The target is a DUF3024 domain-containing protein from Vibrionaceae.

Target sequence: MTFSIEEKSDYEVAIKKLLENRAERAKSNGVDLGYRFKRHSIEIFECHPSELHEAGYFEFKVAKVTFVKTKQHWNIYRITGNLKWVSYRRCPGVVALNDALTVIEQDEDRLFWGVAC

Starting nanobody binder, numbered sequentially along the chain: QVQLQESGGGLVQAGGSLRLSCAASGSGFIVLGMGWYRQAPGKEREFVATILSGGGPDYADSVKGRFTISRDNAKNTVYLQMNSLKPEDTAVYYCAVAVVTARSPEDQSLYWGQGTQVTVSS

Predicted starting complex, target first:
């Protein structure tokens, strides 16, 4: 089960705004920014140049937001050092996607972004 | 491919300090993050502290304010400064290192050290 085409279109507007707002910081650190939809989640990541990888880059996981249909809100997750998605304790969930993306963009605790701070 | 060398454990009196270190070496990987986990006898391994590449540190509530994690990027080495140690900190401490390898851009792997004993006596 995934987001509909209409849902993805709406969410992509908000996501691209976040990525645009961090684009200069990402570029100055030599990384690109990306996102993908997975089921009812949006994953945000950095693309780091890499000669180790045939694709020329690797992905650094930044954040995951998951829409919870029964509660009509978005859960916010960060990646841990043991490669698990965990709830972001300062702000575990919000009603609006834009609010979740603002929390991730601001990164008050410095727990989301790798080199694009 | 990834080799981990841990050091710094031992026996210490309550209220004392220890400093753990863990160095990652080898080839064919890029370090994403490093951290420390611990396991007391009869318990499951629990999170202590991690530090991601370029990010700030993250701590378990039970150690916040007493333990400090730091990293030397040039040496791929993580340190855990443990102050104000308590008997309940007694455990085997494991270094954990998150890496990416050449397999694919999104594949990540976690490597564990052999563990170092920390014993805090009353």
């Amino acid at each position: 089960m995934t987001f509909s085409i209409e849902e993805k279109s709406d969410y992509e507007v908000a996501i691209k705004k976040l990525l645009e707002n961090r684009a200069e910081r990402a570029k100055s650190n030599g990384v690109d920014l990306g996102y993908r939809f997975k089921r009812h989640s949006i994953e945000i990541f950095e693309c780091h140049p890499s000669e180790l990888h045939e694709a020329g880059y690797f992905e650094f996981k930044v954040a995951k937001v998951t829409f919870v249909k029964t509660k009509q809100h978005w859960n916010i997750y960060r990646i841990t050092g043991n490669l698990k998605w965990v709830s972001y304790r300062r702000c575990p969930g919000v009603v609006a996607l834009n609010d979740a993306l603002t929390v991730i963009e601001q990164d008050e605790d410095r727990l989301f972004w790798g080199v694009a701070c | 491919q990834v080799q981990l060398q841990e050091s710094g454990g031992g026996l210490v009196q309550a209220g004392g300090s220890l400093r753990l270190s863990c160095a990652a070496s080898g080839s064919g990987f890029i370090v994403l993050g490093m951290g420390w986990y611990r396991q007391a006898p009869g318990k499951e391994r629990e999170f202590v502290a991690t530090i991601l590449s370029g990010g700030g540190p993250d701590y378990a509530d039970s150690v916040k304010g007493r333990f400090t994690i730091s990293r030397d990027n040039a040496k791929n080495t993580v340190y855990l400064q443990m102050n104000s140690l308590k008997p309940e900190d007694t455990a085997v401490y494991y270094c954990a290192v998150a890496v990416v390898t050449a397999r694919s851009p999104e594949d990540q792997s976690l490597y564990w050290g052999q563990g170092t004993q920390v014993t805090v006596s009353s």

All structures and binding outcomes here come from computation, not from experiment.

## Trial 1: position 102

What does p.Ala102Gln do to a CDR3 alanine resting on target Leu52?

Predicted binding is essentially unchanged, so the starting sequence remains the working design. Glutamine rests on the same leucine, and its extra length apparently adds little.

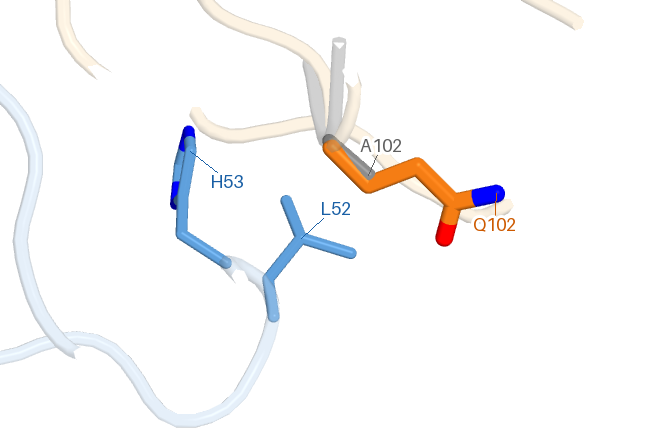
The p.Ala102Gln site, with the old side chain gray, the new one orange, and target Leu52 and His53 blue. Dashes in these pictures mark polar contacts in a single prediction; some don't hold up in repeat predictions, and the text doesn't count them.

## Trial 2: position 28

Binder Gly28, in CDR1, only grazes target Leu52. Does p.Gly28Ser matter?

It is expected to make little difference, and glycine stays. Serine remains just as peripheral, though elsewhere binder Gly56 loses a backbone hydrogen bond with target Arg110.

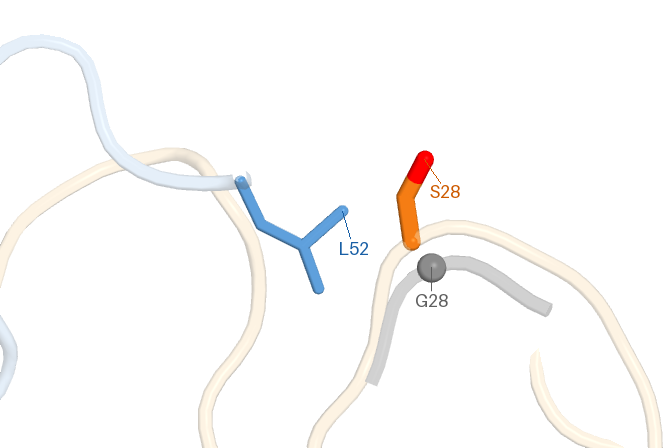
A close-up of p.Gly28Ser with target Leu52.

## Trial 3: position 108

In CDR3, Gln108 hydrogen-bonds to the backbone of target Glu59 and lies against target Leu83. How does p.Gln108Asp fare?

This mutation is predicted to strengthen binding and joins the working design. Aspartate keeps the Leu83 contact and trades the hydrogen bond for a salt bridge with target Lys61, while binder Leu52 settles against target Ile79, Thr80 and Gly81. Pairing opposite charges probably accounts for the gain.

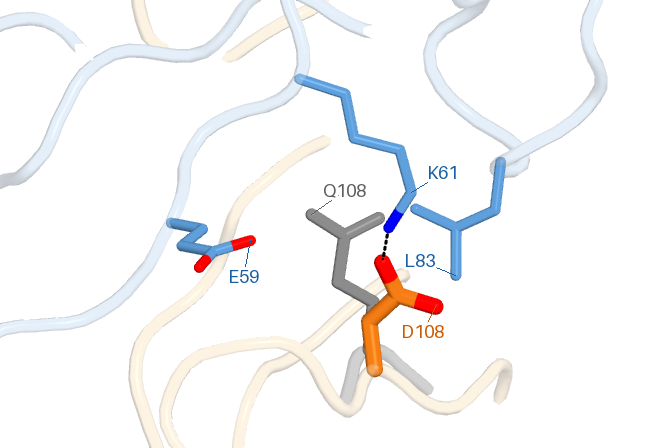
Target Glu59, Lys61 and Leu83 around p.Gln108Asp.

## Trial 4: positions 33 and 102

What follows from p.Gly33Ala + p.Ala102Ile, where CDR1's Gly33 brushes target Gly81 and binder Ala102 meets target Leu52?

The pair is expected to hurt and is dropped. Ala33 presses on Gly81 and Ile102 keeps the leucine contact, but the binder's own Leu52 loses target Ile79, Thr80 and Gly81. The added methyl at 33 may crowd that patch, although neither mutation is tested alone.

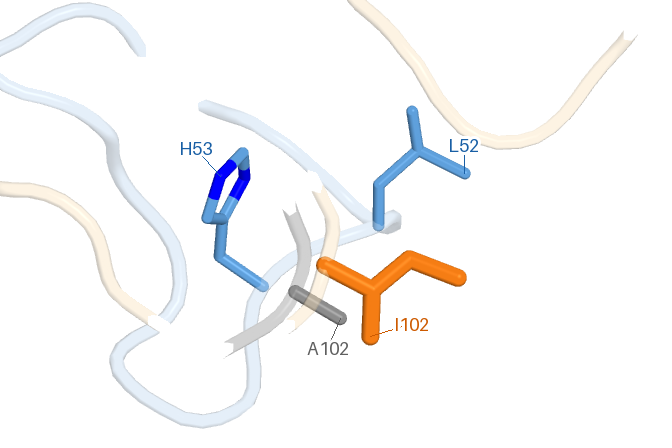
The p.Ala102Ile mutation with target Leu52 and His53.

## Trial 5: position 58

Asp58 in CDR2 forms a salt bridge with target Arg78. What if p.Asp58Glu lengthens it?

The change is predicted to weaken binding, so aspartate stays. Glutamate forms the same bridge, leaving the loss unexplained by contacts. Its longer, more flexible chain may fit the gap less well.

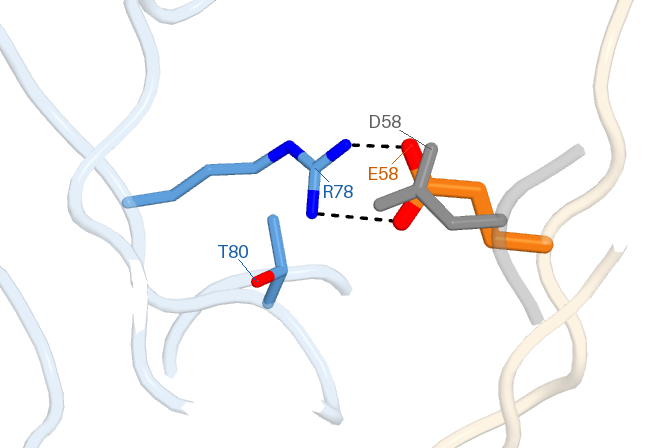
A view of p.Asp58Glu with target Arg78 and Thr80.

## Trial 6: positions 33 and 50

Binder Gly33 skims target Gly81, while CDR2's Thr50 hydrogen-bonds to that glycine's backbone and lies against both it and target Asn82. What comes of p.Gly33Asp + p.Thr50Val?

Together they are expected to hurt badly, and neither is kept. The binder cannot be placed reliably, so there are no new contacts to interpret. Forcing a charge into a tight space or removing threonine's hydroxyl could be responsible.

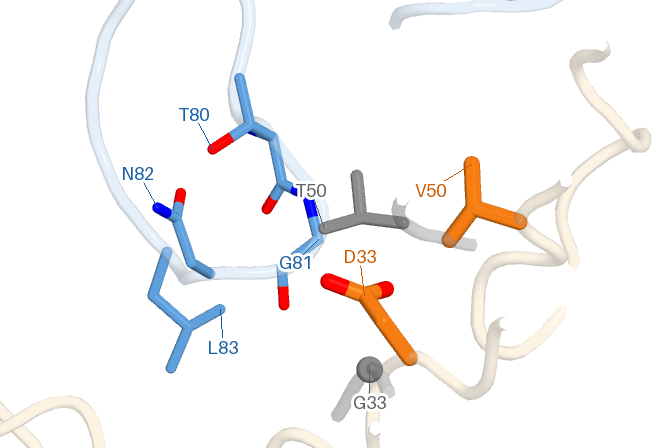
The sites of p.Gly33Asp + p.Thr50Val with target Thr80, Gly81, Asn82 and Leu83.

## Trial 7: positions 55 and 56

In CDR2, Gly55 has no lasting target contact and Gly56 just reaches target Arg110. What happens with p.Gly55Arg + p.Gly56Asn?

Binding is predicted to strengthen, and both enter the working design. Arg55 lies against target Phe60, Leu111, Trp113 and Gly114 and hydrogen-bonds to the backbones of target Lys61 and Phe112. Asn56 hydrogen-bonds to the backbone of target Asp109 and pairs its own backbone with that of Arg110. Binder Leu32 and Ser53 also gain contact with Phe60.

Arginine probably suits this patch because its long stem covers nonpolar surface while its tip donates hydrogen bonds to backbone carbonyls. The credit still belongs to the pair.

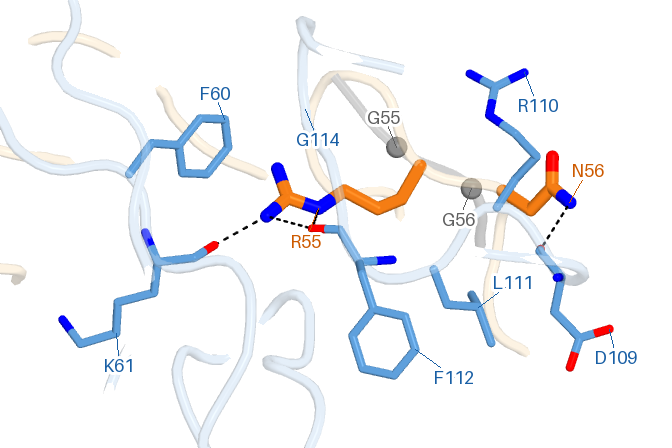
The p.Gly55Arg + p.Gly56Asn pair among target Phe60, Lys61, Asp109, Arg110, Leu111, Phe112 and Gly114.

## Trial 8: position 58

How does p.Asp58Leu affect the design, given the binder aspartate's salt bridge with target Arg78?

It is predicted to weaken binding sharply and is discarded. Leucine touches target Arg78 and Leu111 but cannot pair charges, and binder Thr50 and Leu52 lose target Gly81 and Phe60, respectively. Since glutamate costs less, this position seems to need negative charge first and short reach second.

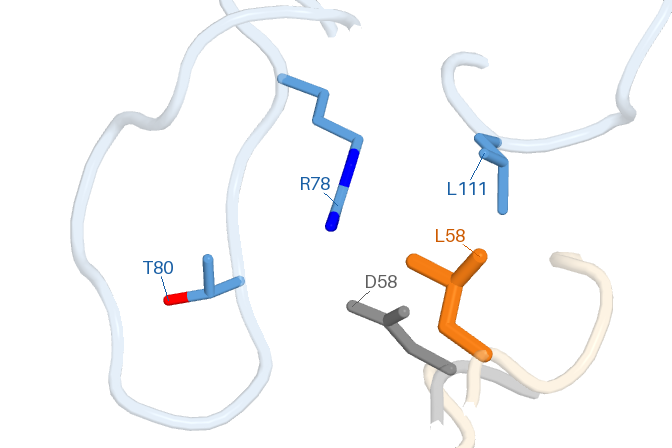
Target Arg78, Thr80 and Leu111 around p.Asp58Leu.

## Trial 9: position 106

Glu106 in CDR3 sits near another negative charge, target Glu59. What does p.Glu106Met bring?

The prediction hardly moves, so glutamate remains. Methionine rests against Glu59 without the like-charge pairing, which suggests that any repulsion was costing little.

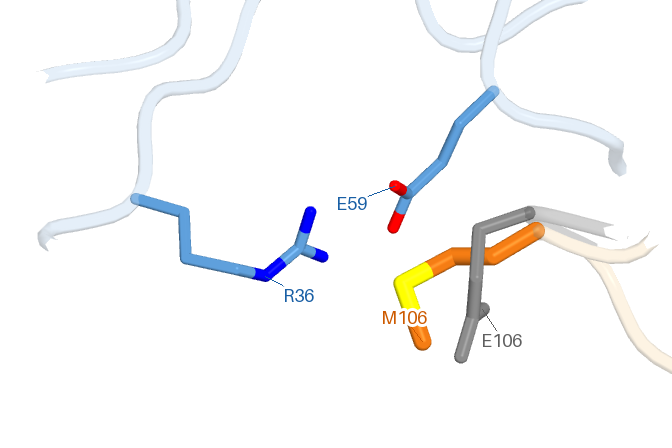
A close-up of p.Glu106Met with target Arg36 and Glu59.

## Trial 10: position 104

What about p.Ser104Met, at a CDR3 serine that lightly touches target His53?

No real change in binding is expected, and serine stays. Methionine makes the same faint contact, apparently finding nothing more to cover.

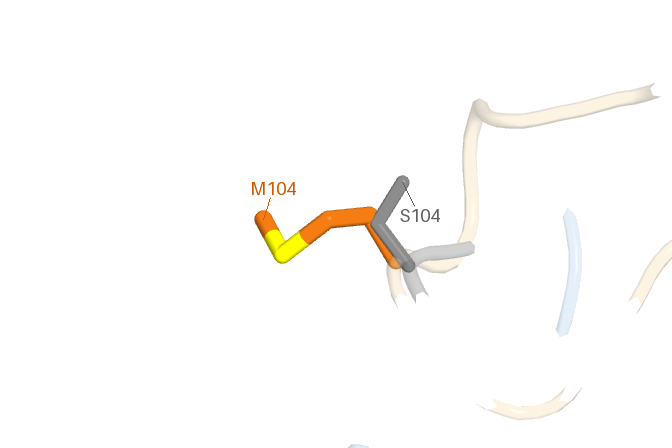
The binder's p.Ser104Met site, with no target residue near enough to draw.

## Trial 11: position 50

Binder Thr50 sits against target Gly81. How does the interface respond to p.Thr50Leu?

The mutation is expected to hurt severely and is left out. Leucine still meets Gly81, but binder Leu52 loses target Phe60, and binder Arg55 loses target Trp113 and Gly114. The bulkier residue may shift CDR2. A need for the hydroxyl is also possible and would fit the earlier pair containing valine.

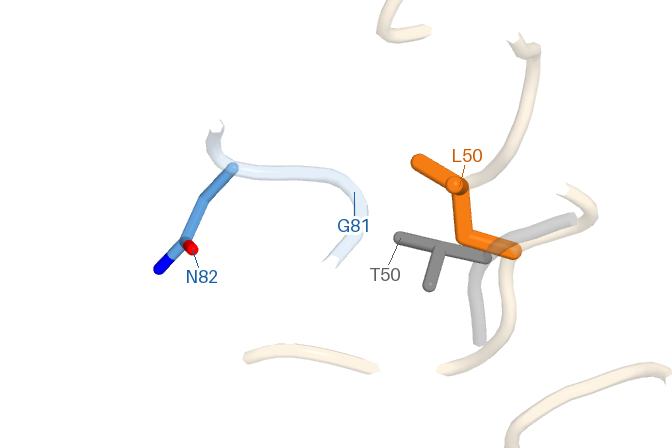
The p.Thr50Leu mutation beside target Gly81 and Asn82.

## Trial 12: position 54

Gly54 in CDR2 uses its backbone to hydrogen-bond with target Arg110. What is the effect of p.Gly54Val?

Predicted binding weakens, so glycine is retained. Valine finds no stable partner, binder Arg55 slips off target Trp113 and Gly114, and binder Leu32 leaves target Phe60. A branched side chain may disfavor a loop shape that glycine allows.

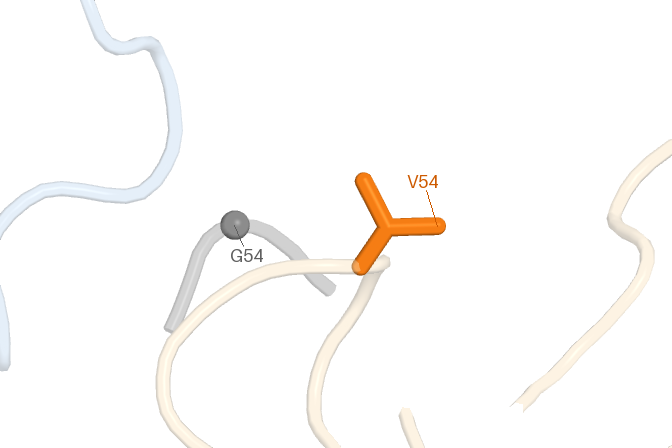
The p.Gly54Val site, with the old binder laid onto the new pose and no target residue close enough to draw.

## Trial 13: position 102

What happens when p.Ala102Gly removes the binder methyl group that rests on target Leu52?

This is expected to help, and the working design takes it up. Glycine only skims target Leu52 and His53. Binder Thr101 loses its backbone hydrogen bond to His53, while binder Pro105 gains contact with target Ala55. That contact also appears in trials without a gain, so the contacts offer no clear explanation. Extra backbone freedom may let CDR3 settle more comfortably.

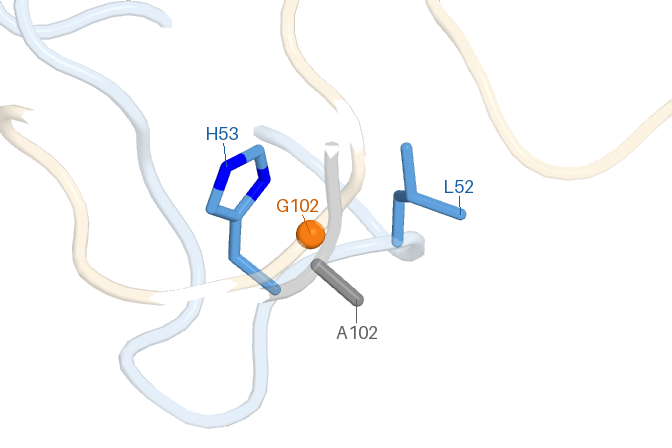
A view of p.Ala102Gly with target Leu52 and His53.

## Trial 14: position 54

Binder Gly54 now brushes target Arg110, Trp113 and Gly114. Where does p.Gly54Gln lead?

It is predicted to weaken binding and is not adopted. Gln54 makes backbone hydrogen bonds with target Arg110 and Gly114 and also bonds to the backbone of target Ala116. However, binder Leu32 loses target Phe60 and binder Arg55 loses Gly114, as with valine. New hydrogen bonds apparently cannot repay disturbing this loop.

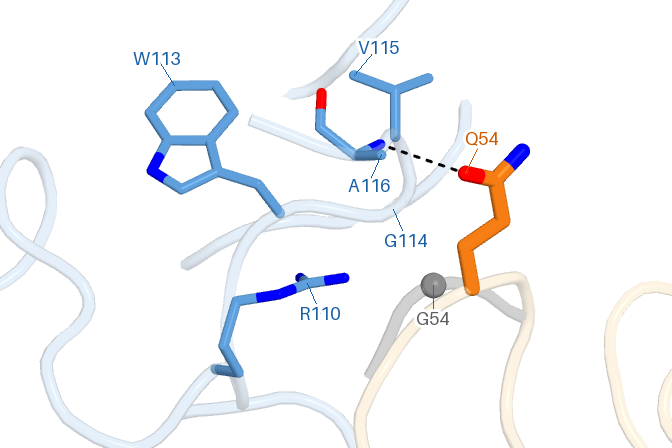
Target Arg110, Trp113, Gly114, Val115 and Ala116 around p.Gly54Gln.

## Trial 15: positions 32 and 102

Leu32 in CDR1 lies against target Phe58 and Phe60, and binder Gly102 grazes target Leu52 and His53. How does p.Leu32Ile + p.Gly102Ala compare?

The combination is expected to hurt, leaving the working design as it was. Ile32 keeps both aromatic contacts and Ala102 returns to target Leu52. Binder Thr101 regains its bond to His53, while binder Arg55 loses target Gly114. Undoing the favorable glycine could explain the result, so isoleucine's own effect is unknown.

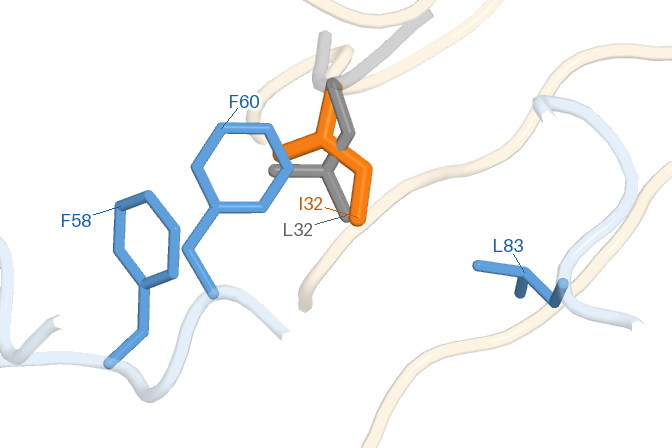
The p.Leu32Ile mutation with target Phe58, Phe60 and Leu83.

## Trial 16: position 103

Does p.Arg103Ser alter things, at a CDR3 arginine in glancing contact with target His53?

Binding is predicted to stay about level, and arginine is kept. Serine touches His53 just as lightly, suggesting that neither length nor charge matters much here.

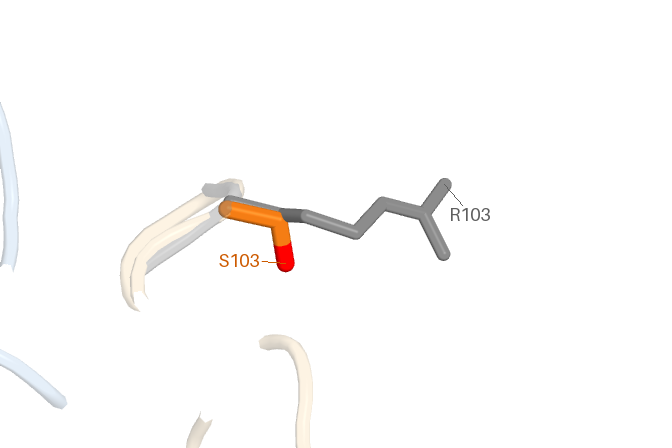
A close-up of p.Arg103Ser, with no target residue within drawing range.

## Trial 17: position 105

Pro105 in CDR3 nestles against target Ala55 and Tyr57 and shares a backbone hydrogen bond with target Glu59. What does p.Pro105Asn do?

The swap is expected to hurt, so proline stays. Asparagine preserves the backbone bond and hydrogen-bonds to Tyr57, and binder Asp107 gains a bond to target His53. Proline's nonpolar contacts and rigid ring are probably worth more than these polar additions.

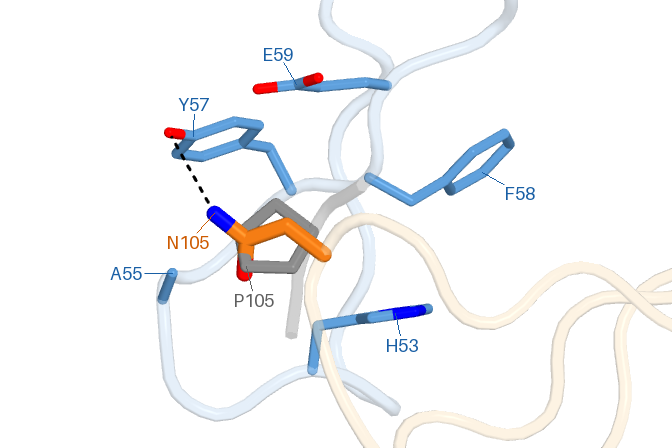
Target His53, Ala55, Tyr57, Phe58 and Glu59 around p.Pro105Asn.

## Trial 18: positions 29 and 110

Phe29 in CDR1 scarcely reaches target Leu52, while Leu110 in CDR3 leans on target Asn82. What results from p.Phe29Ala + p.Leu110Arg?

Binding is predicted to weaken greatly, and both are rejected. Ala29 has no lasting target contact. Binder Arg110 stays against Asn82 and hydrogen-bonds to the backbones of target Asn82 and Leu83, while binder Arg55 loses target Gly114. These contacts hardly explain so large a loss. Phenylalanine may support CDR1 from within, or the new charge may be poorly accommodated.

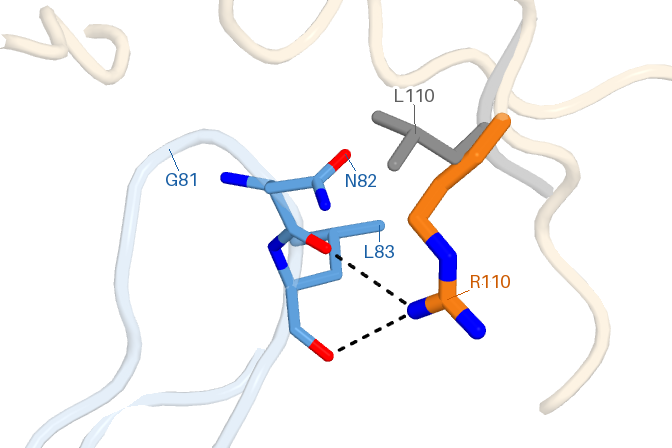
The p.Leu110Arg mutation beside target Gly81, Asn82 and Leu83.

## The resulting design

The best design overall carries p.Gly55Arg + p.Gly56Asn + p.Ala102Gly + p.Gln108Asp. It is predicted to bind far better than the start, with a confidently modelled interface.

Final sequence: QVQLQESGGGLVQAGGSLRLSCAASGSGFIVLGMGWYRQAPGKEREFVATILSGRNPDYADSVKGRFTISRDNAKNTVYLQMNSLKPEDTAVYYCAVAVVTGRSPEDDSLYWGQGTQVTVSS

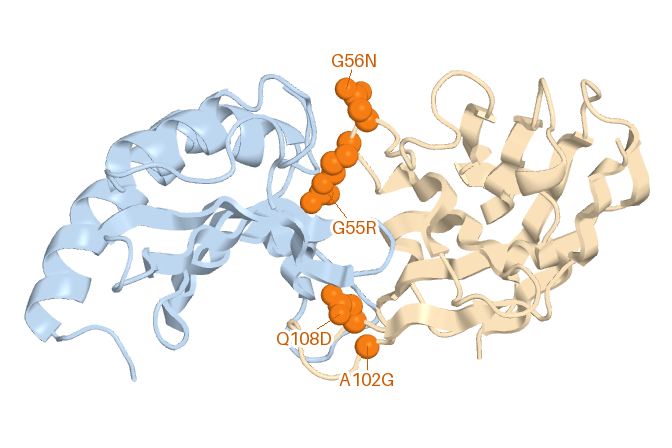
The whole final complex, with the target pale blue, the binder pale orange and the side chains that differ from the start as orange spheres.

## What does this target want from a binder?

The predictions favor short acidic side chains at binder positions 58 and 108, facing target Arg78 and Lys61. They also favor binder Arg55 and Asn56 together, covering nonpolar surface and bonding to backbone around target Phe60 and residues 109 to 114.

Nonpolar contact comes from binder Pro105 on target Ala55 and Tyr57, and from binder Ile30, Leu32, Leu52 and Val100 around target Phe58 and Phe60, though those four are not tested individually. The framework contacts of Tyr37 with target Asn82 and Asp61 with target Arg89 are untested too.

In the binder, glycine is preferred at 54 and 102 and threonine at 50, while the mutations tried at 28, 103, 104 and 106 matter little. The predictions argue against lengthening or neutralizing Asp58, adding bulk at 50 or 54, and trading Pro105 for a polar residue. Changes at 29, 33 and 110 call for caution, although that evidence comes only from paired mutations.